# Fitting a nanobody to the YdaS antitoxin

The site on YdaS, the antitoxin of the Pseudoalteromonas YdaST toxin-antitoxin system, posed a problem of shape and desolvation. Its helices and loops mixed nonpolar side chains of very different sizes with polar groups. A binder had to cover this uneven surface without leaving cavities or burying polar atoms that had no partner.

Target sequence: MIILEICPPSKKLYNTVRAAYAFKGDSLNKACEKIGVAPQNARQALHGAWAGEKAKQCVDQILEDCGLNSQGV

Starting nanobody: EVQLVESGGGLVQTGDSLRLSCAASGSTSGISIMAWFRQAPGKQRELVARVESGEPPLYADFAKVRFTISRDTAKQTVYLQMSSLRPEDTAVYYCAVMANLDAYWGQGTQVTVSS

Predicted starting complex, target first:
């Protein structure tokens, strides 16, 4: 199961991702440096303001890194 | 839905101890993580400590020595014992939980440490 089926790219998803990182003592910006993603691209992809195959890959990578994909199927 | 009620904040002097409490109510069966955050004036909110069932507590570096988080699962209550308080610990302290993909936040309790 993919969180994106119940929470598509949106402000809600962005806030959920930020909360997931915060509860790990991390931040989206710091995590982006770790996984090689520009923070502005990550914010746009999570909000749904940037779309397409590369944006989807960015979102999937972030969800895996922050642990939200492990709550899905 | 989860409601969080924080208590225990106040004005204290450098070197004092203070114990914060946060009671969770509502749909509490889905709570996986309980945590304390703090936000000092002009700064971003930061994790102080968290507790997750079956795992050792996680502490921010500044909290590892002086603060202890604990959980009373029967009461669905989380505590933060703060010792050797310093003026830089002055902040609003927030209780927070993760439940079913959602983060829930308390109203915050002010801790002020005078020199």
């Amino acid at each position: 199961m993919i969180i994106l089926e119940i929470c598509p790219p949106s402000k809600k998803l962005y806030n959920t991702v930020r909360a997931a990182y915060a509860f790990k003592g991390d931040s989206l910006n710091k995590a982006c440096e770790k996984i090689g993603v520009a923070p502005q691209n990550a914010r746009q992809a999570l909000h749904g303001a940037w779309a397409g195959e590369k944006a989807k890959q960015c979102v999937d990578q972030i969800l895996e890194d922050c642990g939200l994909n492990s709550q899905g199927v | 839905e989860v409601q969080l009620v924080e208590s225990g904040g106040g004005l204290v002097q450098t070197g004092d101890s203070l114990r914060l409490s946060c009671a969770a109510s509502g749909s509490t069966s889905g709570i996986s993580i309980m945590a304390w955050f703090r936000q000092a004036p002009g700064k971003q909110r930061e994790l102080v400590a968290r507790v997750e069932s079956g795992e050792p507590p996680l502490y921010a570096d500044f909290a590892k020595v002086r603060f202890t988080i604990s959980r009373d699962t029967a009461k669905q209550t989380v505590y933060l014992q703060m010792s050797s308080l310093r003026p830089e610990d002055t902040a609003v302290y927030y209780c927070a939980v993760m439940a079913n993909l959602d983060a829930y936040w308390g109203q915050g309790t002010q801790v002020t440490v005078s020199s």

All structures and binding effects described here were computed, not measured. Residues were numbered sequentially along each chain, without an antibody numbering scheme.

In the starting model, the binder's Ile33, Ala35, Phe37, Ala96, Met98 and Trp105 surrounded target Phe23, whose backbone formed a hydrogen bond with binder Arg50. The binder's Phe37 also met target Ala22, its Leu47 met Gly25 and its Leu101 met Ile3, while its Asp102 formed a salt bridge with Lys12. Each trial modified the baseline, meaning the best nanobody up to that point.

## Trial 1: isoleucine 33 to proline, glutamate 55 to arginine

Ile33 in CDR1 lay against target Phe23, while Glu55 in CDR2 had no lasting partner. Predicted binding was improved, and both substitutions entered the baseline.

Pro33 still met Phe23, and Arg55 made no stable contact. Binder Arg50, Leu58 and Leu101 gained packing against target Phe23, Lys24 and Thr16, respectively, while binder Trp105 left Phe23. Proline's restricted backbone may have reseated the loop, but neither substitution was isolated here.

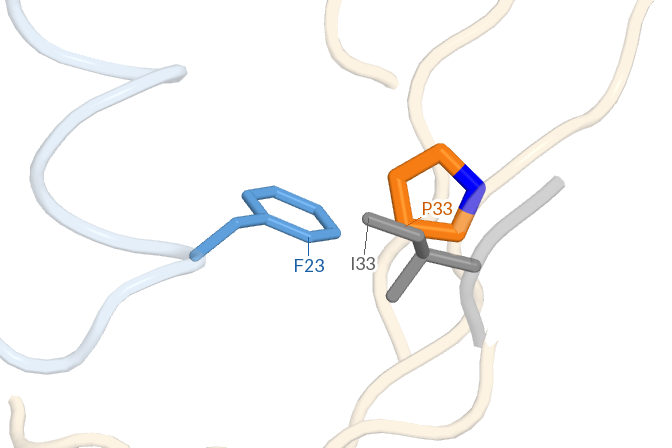
Isoleucine 33 to proline beside target Phe23, with the old side chain gray, the new one orange and the target blue. These views use one predicted model apiece and draw its polar contacts as dashes; the discussion ignores those that don't recur across predictions.

## Trial 2: arginine 50 to leucine

Arg50 in CDR2 both rested against target Phe23 and hydrogen-bonded to its backbone. The leucine variant was a far poorer predicted binder and was dropped. It could not be placed reliably on the target. Leucine's side chain cannot donate a hydrogen bond, which probably contributed.

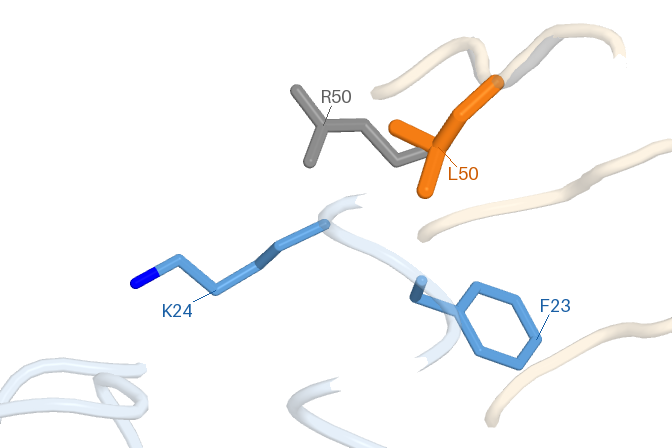
Arginine 50 to leucine, overlaid on the baseline pose near target Phe23 and Lys24.

## Trial 3: serine 32 to leucine, methionine 98 to isoleucine, leucine 101 to asparagine

Ser32 in CDR1 had no regular partner. In CDR3, Met98 touched target Ala19 and Phe23, while Leu101 covered target Ile3, Ile6 and Thr16 and hydrogen-bonded to Thr16 through its own backbone. Predicted binding was greatly reduced, so the baseline stood.

No dependable complex emerged. Branching at 98 or a polar amide at 101 could have spoiled nonpolar packing, though the three effects were inseparable.

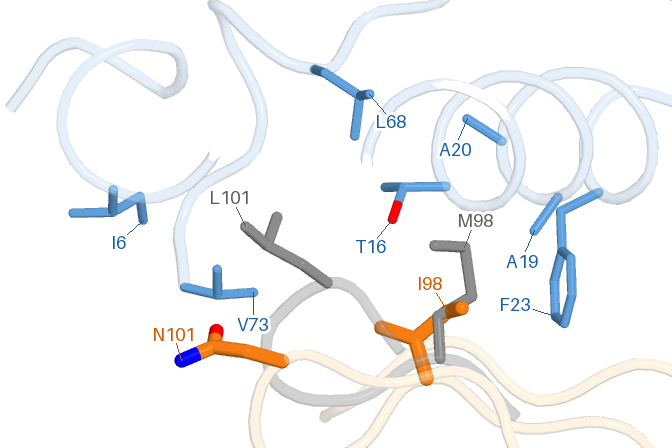
Leucine 101 to asparagine and methionine 98 to isoleucine, overlaid on the baseline pose near target Ile6, Thr16, Ala19 and Phe23.

## Trial 4: arginine 50 to leucine, methionine 98 to serine

Both original residues contacted target Phe23, and Met98 also reached Ala19. The pair was expected to reduce affinity sharply and was discarded. The binding geometry was uncertain. Leu50 alone had already caused a large predicted loss, so serine's share remained unknown.

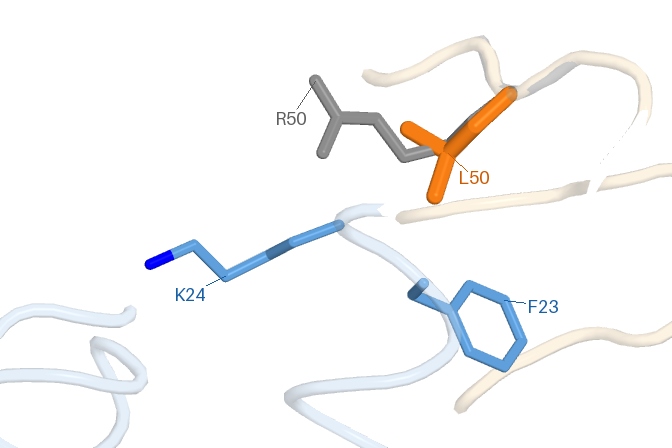
Arginine 50 to leucine in this variant, superimposed on the baseline pose by target Phe23 and Lys24.

## Trial 5: serine 32 to alanine, leucine 101 to tyrosine

Ser32 made no persistent contact, whereas Leu101 sat against target Ile3, Ile6 and Thr16. This variant was a poorer predicted binder and was not kept.

Ala32 stayed unengaged. Tyr101 retained Ile3, Ile6 and the backbone hydrogen bond, and reached target Leu68 and Val73, but stopped packing against Thr16. The ring may have fitted less snugly than leucine despite its longer reach, although an effect of Ala32 was not excluded.

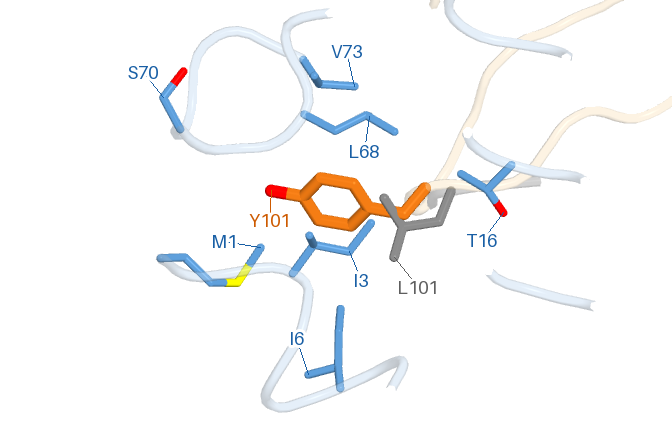
Leucine 101 to tyrosine among target Ile3, Ile6, Thr16, Leu68 and Val73.

## Trial 6: proline 33 to isoleucine, methionine 98 to arginine

Pro33 touched target Phe23, and Met98 spanned Ala19 and Phe23. Predicted binding was much reduced, leaving the baseline in place. The model gave no trustworthy arrangement. Burying a charge against nonpolar residues was one plausible cost, and losing proline was another.

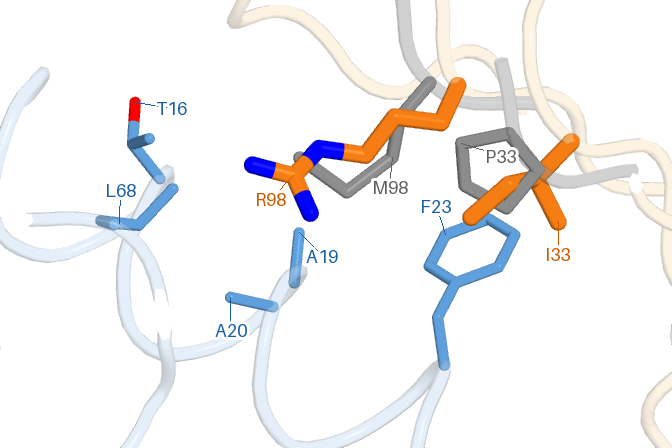
Methionine 98 to arginine and proline 33 to isoleucine near target Ala19, Ala20 and Phe23.

## Trial 7: glutamate 52 to arginine

Glu52 in CDR2 had no sustained contact with the target. Reversing its charge was expected to enhance affinity, and Arg52 joined the baseline. The arginine also lacked a firm partner, so contacts did not explain the gain. A longer-range electrostatic effect was possible.

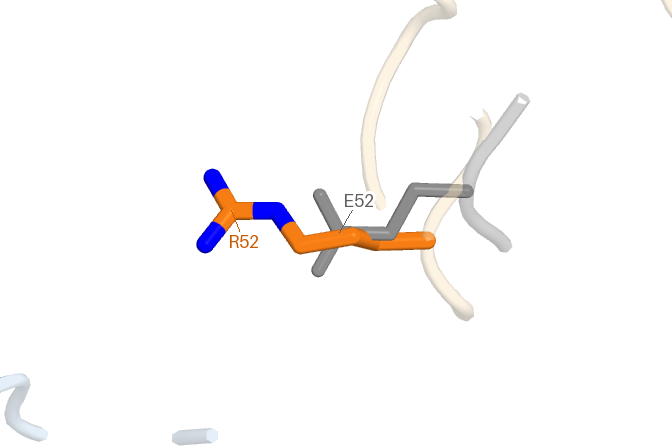
Glutamate 52 to arginine, with no target residue near enough to draw.

## Trial 8: glycine 30 to serine, methionine 98 to phenylalanine, aspartate 102 to lysine

Gly30 in CDR1 was unengaged, Met98 lay on target Ala19 and Phe23, and Asp102 in CDR3 by now only grazed target Lys12. The variant was a better predicted binder, and all three substitutions were carried forward.

Phe98 kept methionine's partners and added target Ala20, Leu68 and Val73. Neither Ser30 nor Lys102 held a contact. The aromatic ring probably filled the nonpolar surface more completely, though it was not tested alone.

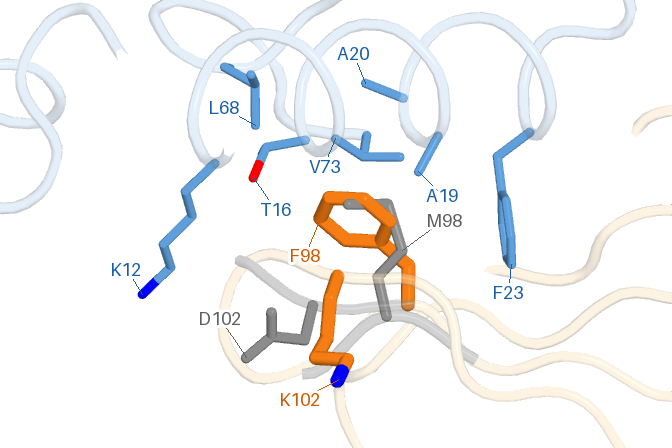
Methionine 98 to phenylalanine and aspartate 102 to lysine, with target Lys12, Ala19, Ala20, Phe23, Leu68 and Val73.

## Trial 9: proline 33 to isoleucine

Pro33 now touched target Val73 as well as Phe23. With isoleucine restored, predicted binding was strongly reduced, so proline stayed.

Ile33 reached the same partners, and binder Arg52 gained a hydrogen bond to the Val73 backbone. However, packing was lost between binder Arg50 and Phe23, and between binder Phe98 and Val73. This suggested that proline mattered through the way it let neighboring side chains settle.

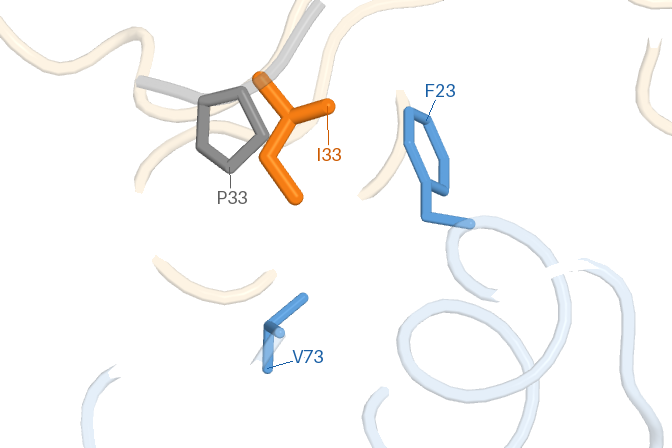
Proline 33 to isoleucine beside target Phe23 and Val73.

## Trial 10: proline 33 to glycine, phenylalanine 98 to alanine

Pro33 and Phe98 shared target Phe23 and Val73, with Phe98 also covering Ala19, Ala20 and Leu68. The result was a much poorer predicted binder, which was set aside. No convincing binding mode appeared. A looser loop and an emptied hydrophobic contact could both have contributed.

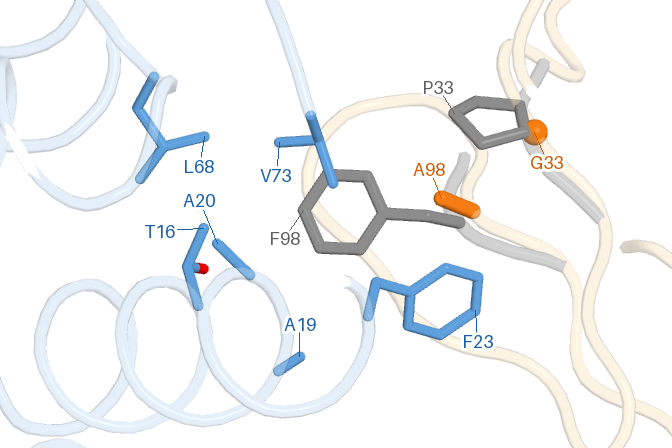
Phenylalanine 98 to alanine and proline 33 to glycine, overlaid on the baseline pose near target Ala19, Phe23, Leu68 and Val73.

## Trial 11: alanine 35 to threonine, leucine 101 to phenylalanine

Ala35 in CDR1 abutted target Phe23, and Leu101 met target Ile3, Ile6 and Thr16. These substitutions were expected to reduce affinity greatly and were not adopted. The nanobody's placement was unresolved. Both added bulk, so crowding at either position was plausible.

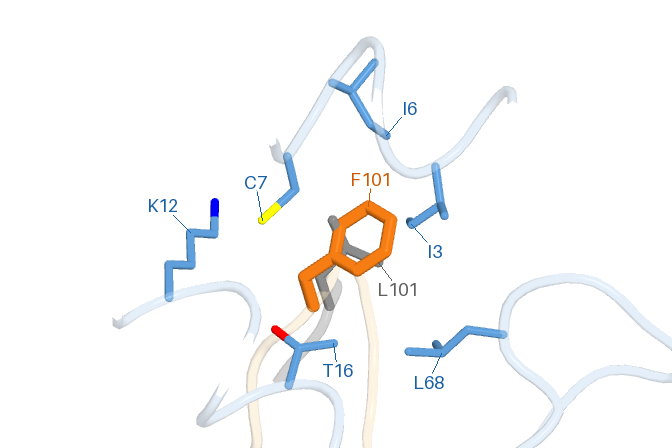
Leucine 101 to phenylalanine, superimposed on the baseline pose near target Ile3, Ile6 and Thr16.

## Trial 12: proline 33 to threonine, arginine 50 to phenylalanine

Pro33 contacted target Phe23 and Val73, while Arg50 held Phe23 by packing and a hydrogen bond. Predicted binding was severely reduced, and the baseline was retained. No reliable complex was obtained. Like leucine, phenylalanine lacks a side-chain hydrogen-bond donor, but losing proline may also have mattered.

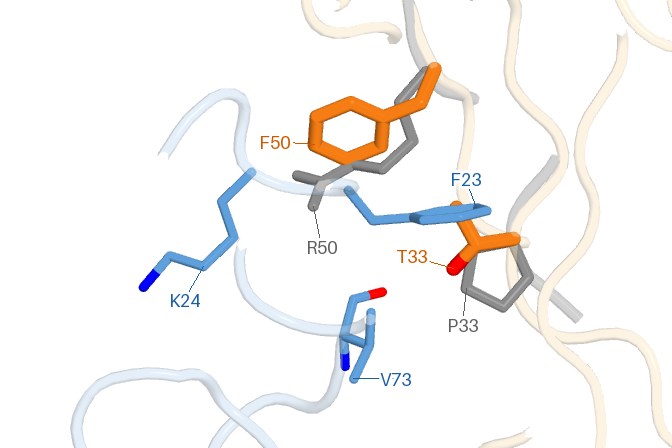
Arginine 50 to phenylalanine and proline 33 to threonine, overlaid on the baseline pose by target Phe23, Lys24 and Val73.

## Trial 13: methionine 34 to glutamate, leucine 101 to threonine

Met34 in CDR1 only brushed target Phe23, while Leu101 covered target Ile3, Ile6 and Thr16. The variant was a far poorer predicted binder and was dropped.

Its orientation on the target was uncertain. The residue corresponding to Met34 usually points into a nanobody's core, where a charge could disturb the fold. Threonine also offered less nonpolar surface than leucine, and either change could have been responsible.

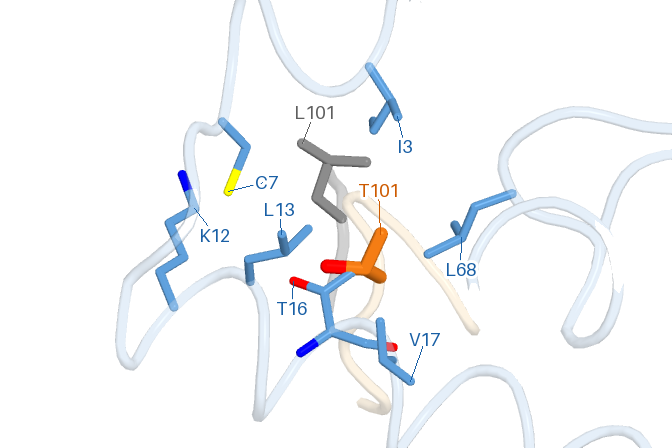
Leucine 101 to threonine, laid over the baseline pose near target Ile3, Cys7, Thr16 and Leu68.

## Trial 14: phenylalanine 98 to arginine

Phe98 lay among target Ala19, Ala20, Phe23, Leu68 and Val73. Arginine was expected to reduce affinity steeply, so phenylalanine remained. No credible docking emerged. Arginine is also large, but this nonpolar patch probably could not compensate for stripping water from its charge.

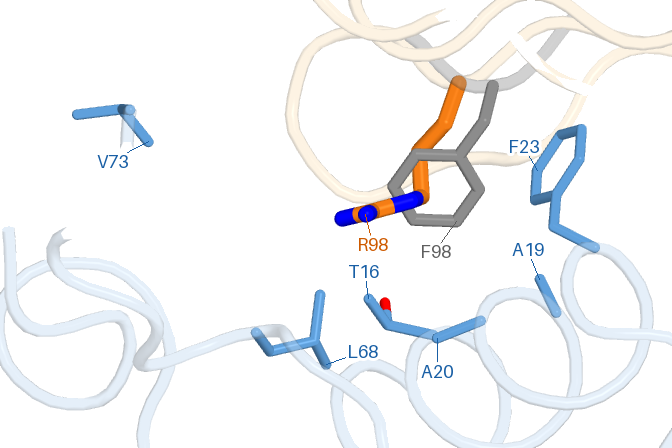
Phenylalanine 98 to arginine among target Ala19, Ala20, Phe23, Leu68 and Val73.

## Trial 15: phenylalanine 98 to glycine

The Phe98 ring bridged the target's Phe23 helix and its Leu68 and Val73. With glycine, predicted binding was greatly reduced, and the baseline held. The complex could not be modelled with confidence. Removing the side chain likely left a gap and may have loosened CDR3.

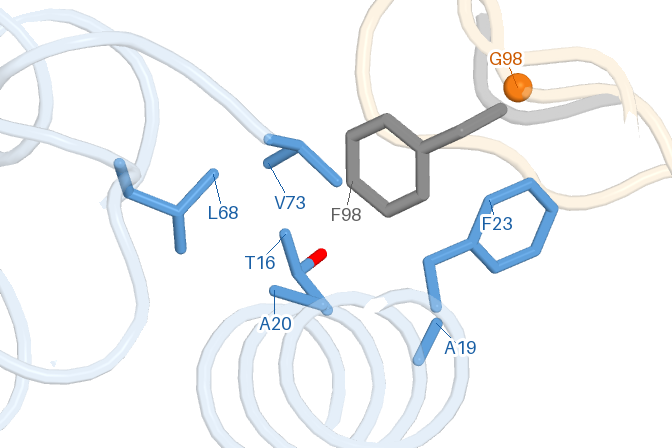
Phenylalanine 98 to glycine, overlaid on the baseline pose near target Ala19, Ala20, Phe23, Leu68 and Val73.

## Trial 16: arginine 52 to leucine, arginine 55 to histidine

In this baseline, Arg52 skimmed target Gln71, Gly72 and Val73, and Arg55 hydrogen-bonded to the Gln71 backbone. The variant was a poorer predicted binder, so both arginines stayed.

Leu52 only grazed Val73, and His55 had no lasting partner. Histidine was perhaps too short to keep the hydrogen bond, though the drop in positive charge could also have counted.

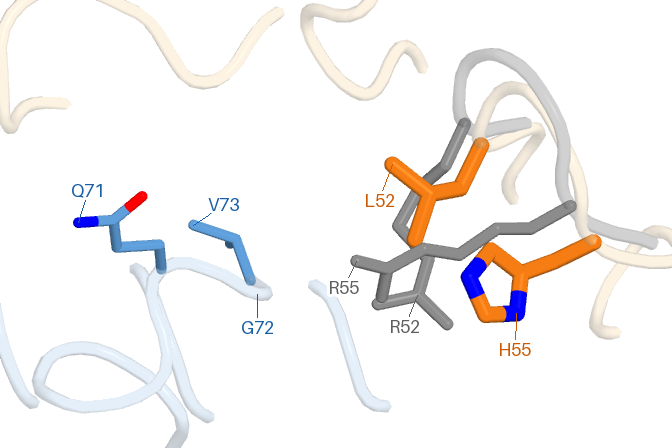
Arginine 52 to leucine and arginine 55 to histidine beside target Gln71, Gly72 and Val73.

## The resulting design

The best design came from trial 8. It combined glycine 30 to serine, isoleucine 33 to proline, glutamates 52 and 55 to arginine, methionine 98 to phenylalanine and aspartate 102 to lysine. It was a far better predicted binder than the starting nanobody, with a confidently modelled interface.

Final nanobody: EVQLVESGGGLVQTGDSLRLSCAASGSTSSISPMAWFRQAPGKQRELVARVRSGRPPLYADFAKVRFTISRDTAKQTVYLQMSSLRPEDTAVYYCAVFANLKAYWGQGTQVTVSS

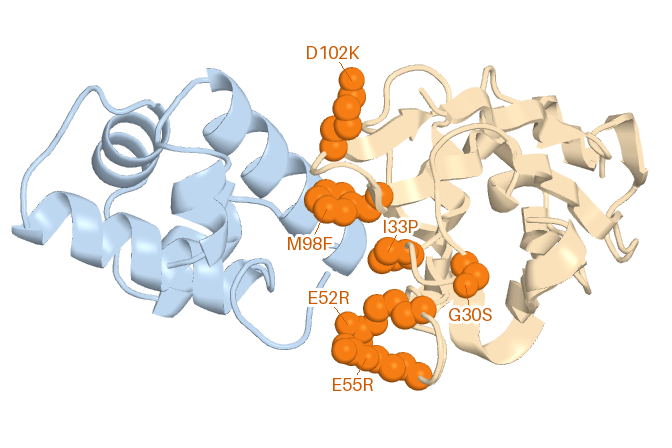
The final complex, with the target pale blue, the binder pale orange and side chains that differ from the start as orange spheres.

## What this target wanted from a binder

The predictions favored a close enclosure of target Phe23 by binder Pro33, Ala35, Phe37, Arg50, Ala96 and Phe98. Single substitutions gave the clearest support to proline at 33, a hydrogen-bonding arginine at 50 and a large nonpolar residue at 98, where phenylalanine also reached target Leu68 and Val73.

Around that center, they favored leucine at 101 against target Ile3, Ile6 and Thr16, and arginines at 52 and 55 near the end of the target chain. The evidence for 55 and 101 came only from combined substitutions. Binder Leu47 and Leu58 covered target Gly25 and Lys24 but were never varied.

The models argued against removing the hydrogen-bond donor at 50, replacing proline at 33, and putting a charge or a gap at 98. More tentatively, they disfavored polar or aromatic residues at 101, extra bulk at 35 and a charge at 34.